Client: The target is a DUF1993 domain-containing protein from Penicillium: MAHTFYDGTIPVLQSLLRTLTHILQKASNPPTTTTGTTPTSSSSSPSELEATLFAARITPDMYPLPDQIRLATQFAENLAARLTARDPVKFDGSPTTFAQSYERINTVLKALDEADKEFVNGQADVLSPTQVGPGAVIDMSGGAYAHRIVLPNVYFHVTTAYDILRMSGVQIGKRDYYEGFFPQ

The starting minibinder is: SKALEAIDAFAKAKPAPKEDREGILSANDYLFNDEGASDEEGKEFVKKFIVYKAAHPGETAKEVLDHLVWRQ

Here is the predicted structure of the unmutated complex.
Amino acid sequence: MAHTFYDGTIPVLQSLLRTLTHILQKASNPPTTTTGTTPTSSSSSPSELEATLFAARITPDMYPLPDQIRLATQFAENLAARLTARDPVKFDGSPTTFAQSYERINTVLKALDEADKEFVNGQADVLSPTQVGPGAVIDMSGGAYAHRIVLPNVYFHVTTAYDILRMSGVQIGKRDYYEGFFPQ
Amino acid sequence: SKALEAIDAFAKAKPAPKEDREGILSANDYLFNDEGASDEEGKEFVKKFIVYKAAHPGETAKEVLDHLVWRQ
């Protein structure tokens, strides 16, 4: 019954990344209608659909889908690395295909799966210098870094990826957002 | 990294104000180390900074960086 620091961090990131995989899988495998009605006005091959979705963004001054996936996965990796006392892998740019996205997400999910619960629980009060923005380094505990920086960031980017996909015509809803979180 | 070094060299080679060069360097460090940006994404950020700053001459380098980094 006791909820630990691990339980509020590593499994939550796993749920977020599993949801991200799920909504991307739905985007790559749109349902075929047998009634002759399509949700979009354009006809696209699978590679043209992929290119269209990976160029999509909420508005011109926000990042497109590839960058949302990059930031969600990189910040999840940054936390996994912090809570297991290693340097994070630096991903070199954004994935631009579904296949690259799944590979990226699976890499981070593997790192999260390997995180030792007792070791992670020991990091909650450990202070280290933490860059929180351009030219901004402050001392943060593992707990503060997780809950005040990384988790809000990963939620933001997964939600933004969801919204990009939804506004682009992908047939997903709030239940699909819960896919990585259900069953409890 | 080589990408961060190249961006630093570009910022230092241009006759840009000290504040702008320092802002670009700090932003590239953040983009590379925390956001996983590629060399190409770092170079694109420098171009966006220059263009946006020129279009908003009343804003400080910090205000421009806040716009470009935090309105993702």

Consultant: Every structure and outcome here is a computed prediction, with no lab measurement behind it.

Client: Does the E35D mutant bind less well than the starting design?

Consultant: Yes, it is predicted to bind far less well. Binder E35 lies against target L71 and F75 and makes a backbone hydrogen bond to R70. The mutant has no reliable bound structure. Aspartate keeps the charge but is one carbon shorter, so reach probably matters.

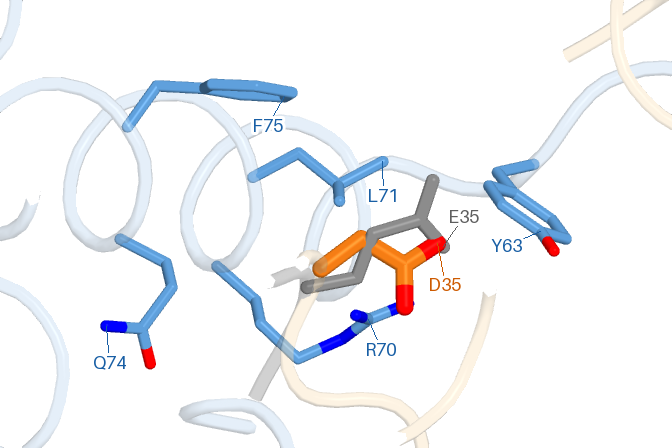
E35D, with the old side chain gray, the new one orange and target residues, including R70, L71 and F75, blue. Each close-up shows one of several predicted models, with close polar atoms joined by dashes; the text counts only contacts that most of the models share.

Client: Does G36M+Q72A favour or disfavour binding?

Consultant: It strongly disfavours predicted binding. Binder loop residue G36 hydrogen-bonds to target G93, backbone to backbone, and binder Q72 rests on target Y63. Methionine may crowd the loop and alanine may lose packing, but the mutant cannot be placed with confidence.

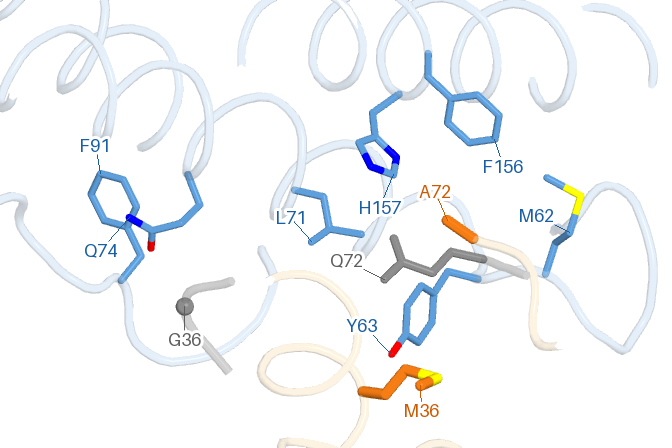
G36M+Q72A, with target Y63, L71, Q74 and F91.

Client: What is the expected effect of D29V+D34H?

Consultant: It is expected to diminish binding greatly. Both aspartates, in the binder's second helix, hydrogen-bond to target Q131, and D34 adds a backbone bond to target N78. Losing polar contacts could matter, though no dependable complex emerges to show which substitution hurts.

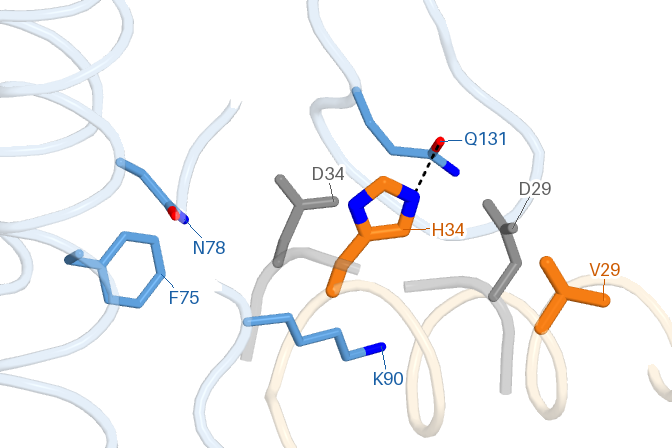
D29V+D34H, with target F75, N78, K90 and Q131.

Client: Would binding be better or worse after D29A+S38N+D39A?

Consultant: Much worse, by prediction. Alanine cannot keep binder D29's bond to target Q131, while binder S38 and D39 only graze the target loop around D92. The mutant's placement is uncertain, leaving the cause open.

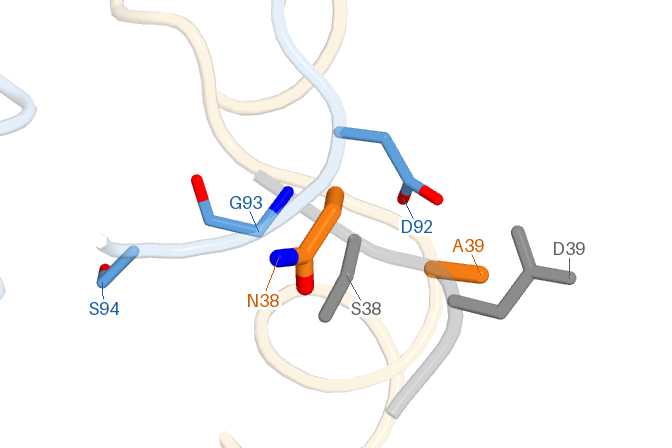
S38N and D39A, with target D92, G93 and S94.

Client: What verdict would you give E41Q?

Consultant: Favourable; predicted binding goes up. E41, in the binder's third helix, forms a salt bridge with target R70 but sits near the target's negative D67. Neutral glutamine gives up the bridge, hydrogen-bonds to D67 and keeps a bond to target S94. Relieving the repulsion apparently outweighs the lost attraction. This mutant becomes the template for further substitutions.

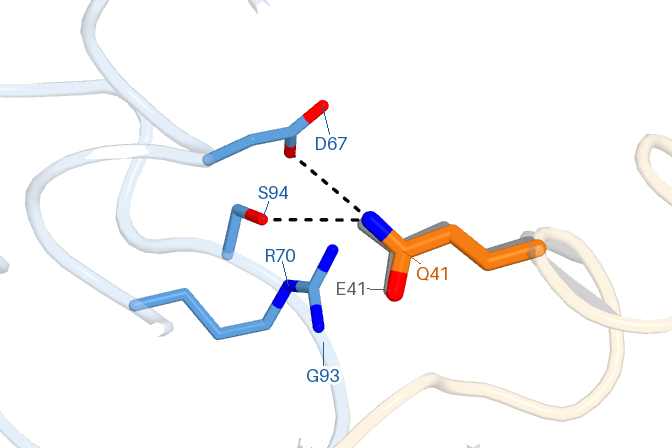
E41Q, with target D67, R70 and S94.

Client: Does F32A+D34F bind less well than that template?

Consultant: No, about as well in the prediction. Binder position 32 only brushes target K90 either way. At 34, phenylalanine trades the hydrogen bond to target Q131 for packing and retains the backbone bond to N78. The template stays.

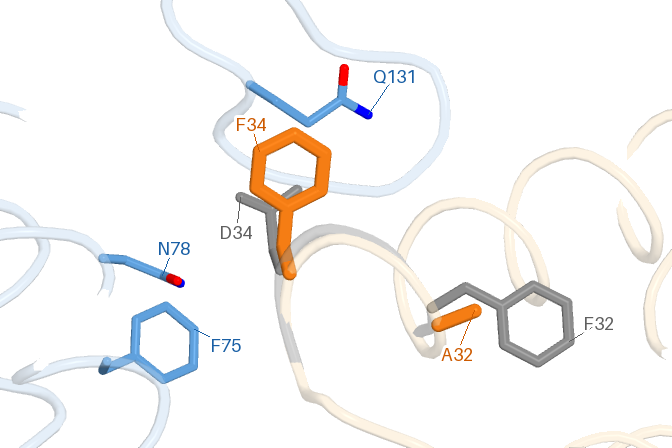
F32A+D34F, with target F75, N78 and Q131.

Client: Comment on whether D29L+Y30I+R71E favours or disfavours binding.

Consultant: It strongly disfavours predicted binding. In the template, binder Y30 spreads over target Q131, G133 and P134, binder R71 forms a salt bridge with target D61, and binder D29 has only a glancing contact with target Q131. Removing the ring and facing an acid with an acid could both hurt, but the mutant has no trustworthy bound structure.

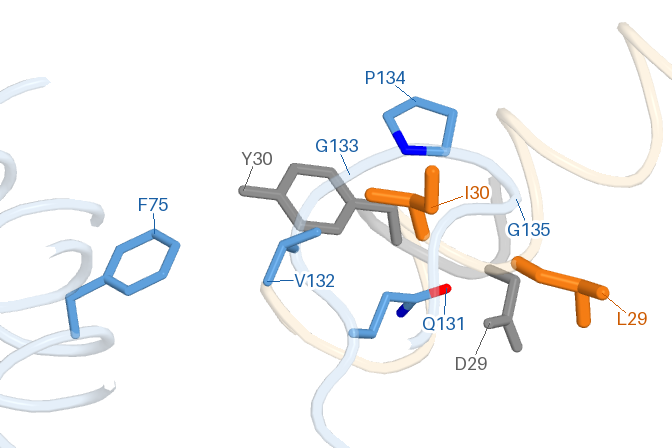
Y30I and D29L laid onto the earlier design's pose, with target Q131, G133 and P134.

Client: Briefly, what effect should I expect from D34E?

Consultant: It is expected to have essentially no effect on binding. The longer acid lies against target Q131 instead of hydrogen-bonding to it, and the backbone bond to target N78 persists. Aspartate's bond to Q131 therefore looks replaceable. The template keeps D34.

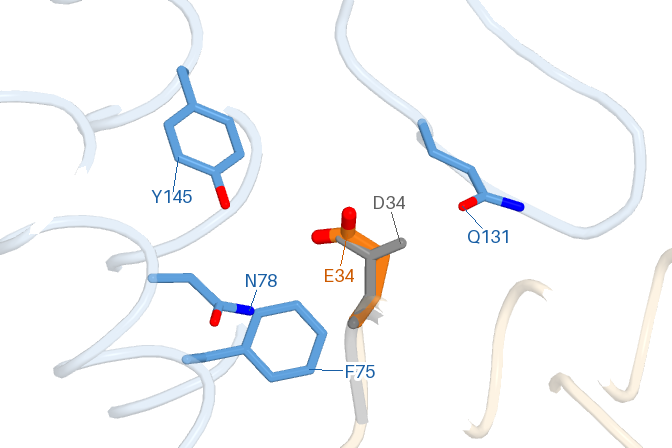
D34E, with target F75, N78 and Q131.

Client: Would the binder do better or worse after N33K+D34E?

Consultant: Neither; predicted binding is similar. Binder N33 packs against and hydrogen-bonds to target K90, whereas lysine only skims target K90 and Q131. Binder E34 behaves as it does alone, so the K90 bond seems dispensable here. Neither substitution is kept.

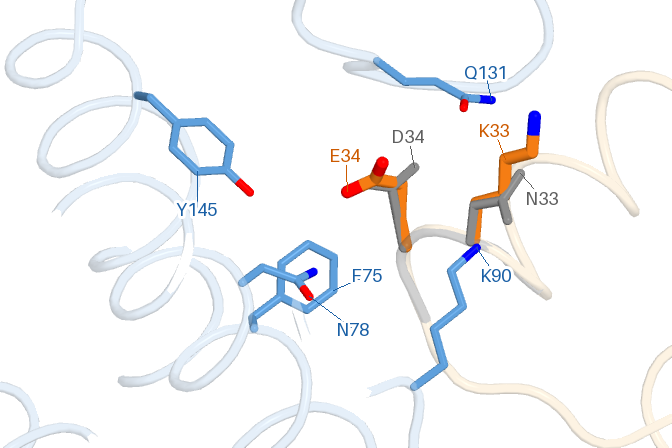
N33K+D34E, with target N78, K90 and Q131.

Client: Your verdict on P15G+D34V?

Consultant: Very favourable; modelled binding goes up greatly. Binder V34 packs against target F75 and Q131 and keeps the backbone bond to N78. Aspartate, glutamate and phenylalanine all lack that F75 contact, suggesting a compact hydrophobic side chain fits best. Binder loop position 15 has no stable target contact before or after, but an indirect contribution cannot be excluded. Both substitutions join the template.

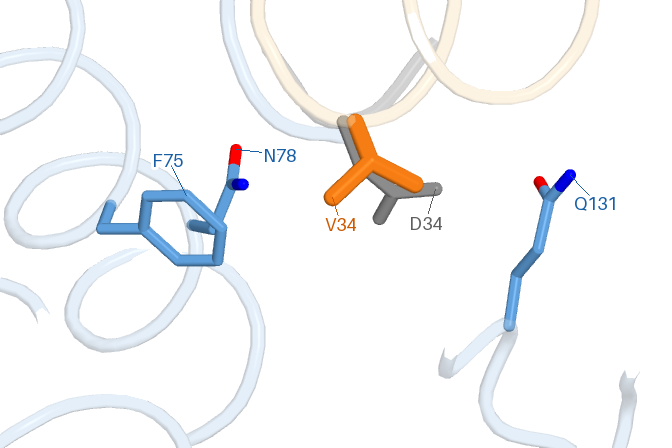
D34V, with target F75, N78 and Q131.

Client: Does the S26I mutant bind less well than the template?

Consultant: No, it is predicted to bind about as well. Serine and isoleucine both rest on target P134 from the binder's second helix, while binder D29 loses its hydrogen bond to target Q131. Any packing gain may be offset, and the template is unchanged.

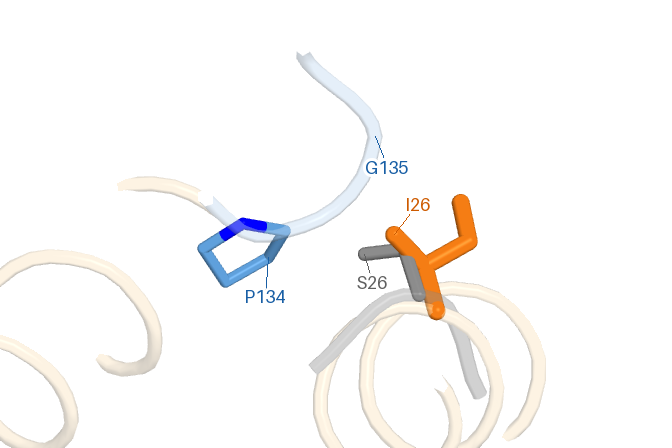
S26I, with target P134 and G135.

Client: Does A3K+S26I+L65V favour or disfavour binding?

Consultant: It favours predicted binding. Binder A3 and L65 have no lasting target contacts. Now K3, in the first helix, forms a salt bridge with target D92, and V65, in the fourth, joins I26 against target P134. Binder N33 gains packing on target K90, while binder A27 eases off P134. Since S26I alone is neutral, the other substitutions probably contribute. All three are carried forward.

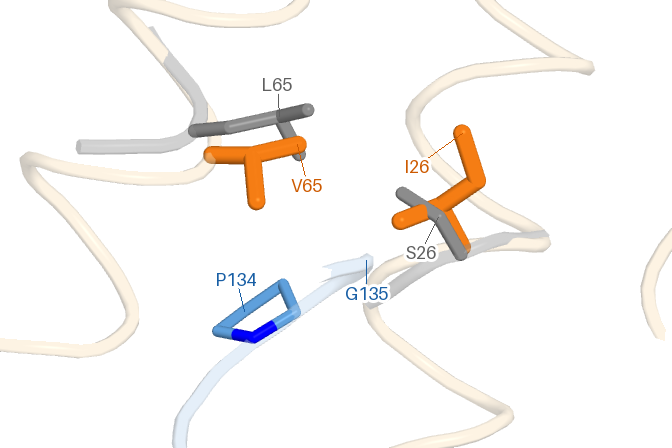
S26I and L65V, with target P134 and G135.

Client: What is the expected effect of A27V+Q72I?

Consultant: It is expected to diminish binding. Binder V27 meets target P134 more fully than alanine, and I72 keeps the packing on target Y63 while adding a backbone bond. However, binder V65 and W70 lose their packing on P134, as does N33 on target K90. Extra bulk beside the proline may displace its other partners.

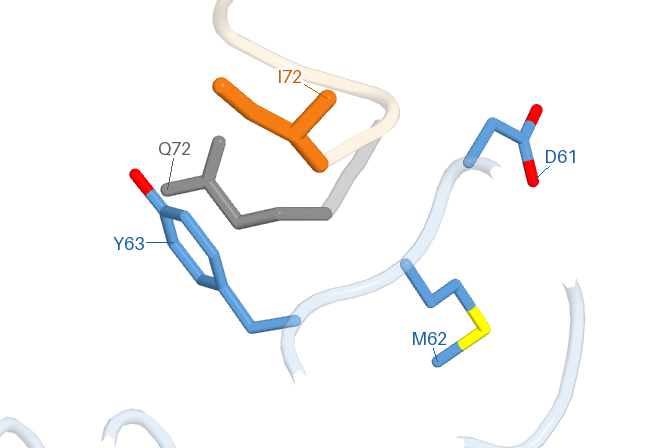
Q72I, with target D61, M62 and Y63.

Client: Would Y30M+G36Y bind better or worse?

Consultant: Far worse, the prediction says. Methionine keeps most of binder Y30's contacts but misses target V132. Tyrosine at 36 gives up glycine's backbone bonds to target D92 and G93, lying instead against Q74, P88, V89 and K90. Binder K3, D29 and N33 also lose their polar links, suggesting the loop can no longer sit close.

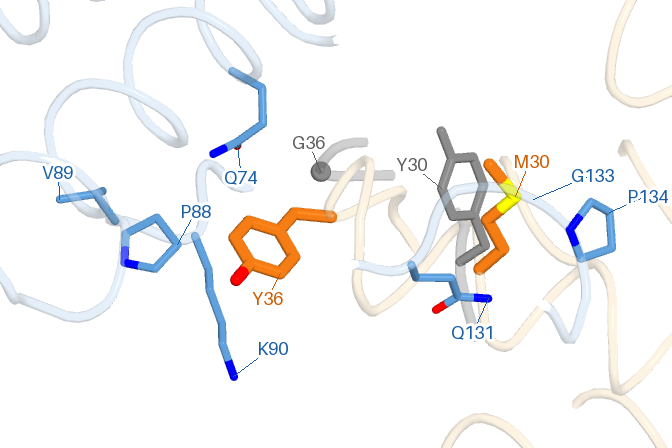
Y30M+G36Y, with target Q74, K90, Q131 and P134.

Client: What verdict would you give S1M+Q41E+V65L?

Consultant: Unfavourable; computed binding goes down. Binder E41 regains the salt bridge with target R70 but again sits near D67, consistent with the earlier preference for glutamine. Leucine loses valine's contact with target P134, and binder D29 loses its bond to target Q131. Binder position 1 makes no stable contact either way.

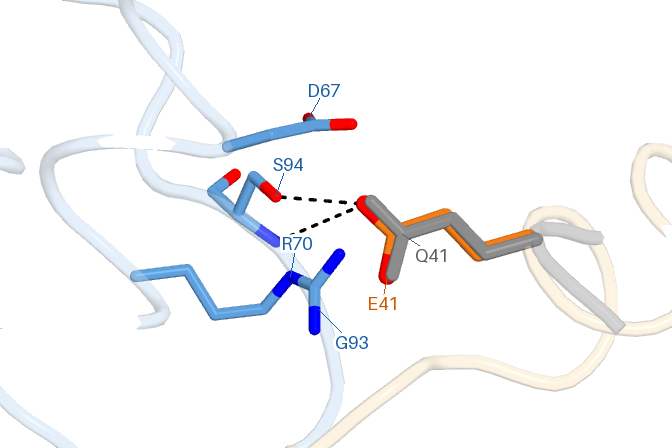
Q41E, with target D67, R70 and S94.

Client: Does F32W+G36Y+S38Y bind less well than the template?

Consultant: Yes, far less well, as modelled. Binder W32 still hardly reaches target K90. Binder Y38 gains packing on target G93, and Q41 a bond to target R70, but Y36 exchanges the backbone bonds to target D92 and G93 for contact with Q74 and K90. The polar links of binder K3, D29 and N33 vanish again. Replacing G36 is a plausible cause, although no mutant isolates it.

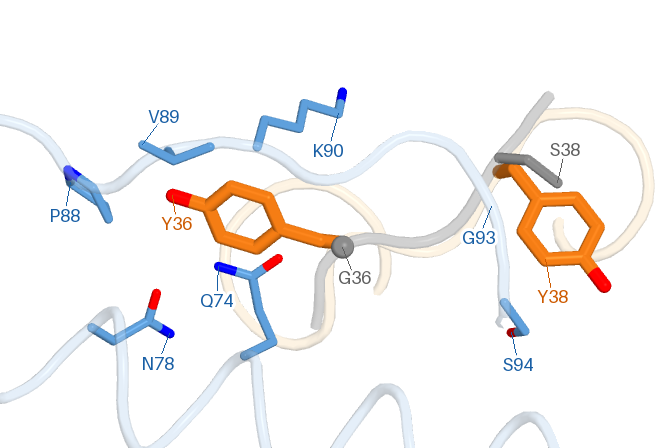
G36Y and S38Y, with target Q74, K90 and G93.

Client: Which design ranks best overall?

Consultant: The one carrying A3K+P15G+S26I+D34V+E41Q+L65V, predicted to bind far better than the start: SKKLEAIDAFAKAKGAPKEDREGILIANDYLFNVEGASDEQGKEFVKKFIVYKAAHPGETAKEVVDHLVWRQ

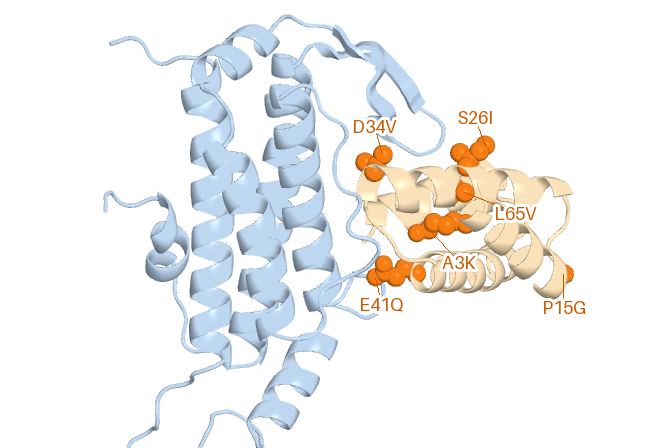
The whole final complex, target pale blue and binder pale orange, with side chains that differ from the start as orange spheres.

Client: What does this target want from a binder?

Consultant: The predictions favour nonpolar packing around target P134, supplied by binder I26, Y30, V65, V69 and W70. Against target F75 they favour a compact valine at binder position 34 and glutamate's reach at 35. Glycine at 36 appears to let the binder's backbone meet target D92 and G93, and neutral glutamine at 41 suits target D67. Positive binder residues K3 and R71 pair with target D92 and D61.

The predictions argue against shortening binder E35 or putting an acid at 41. With less certainty, because the relevant substitutions come in groups, they also discourage bulk at 36, crowding at 27, and replacing D29, Y30 or R71.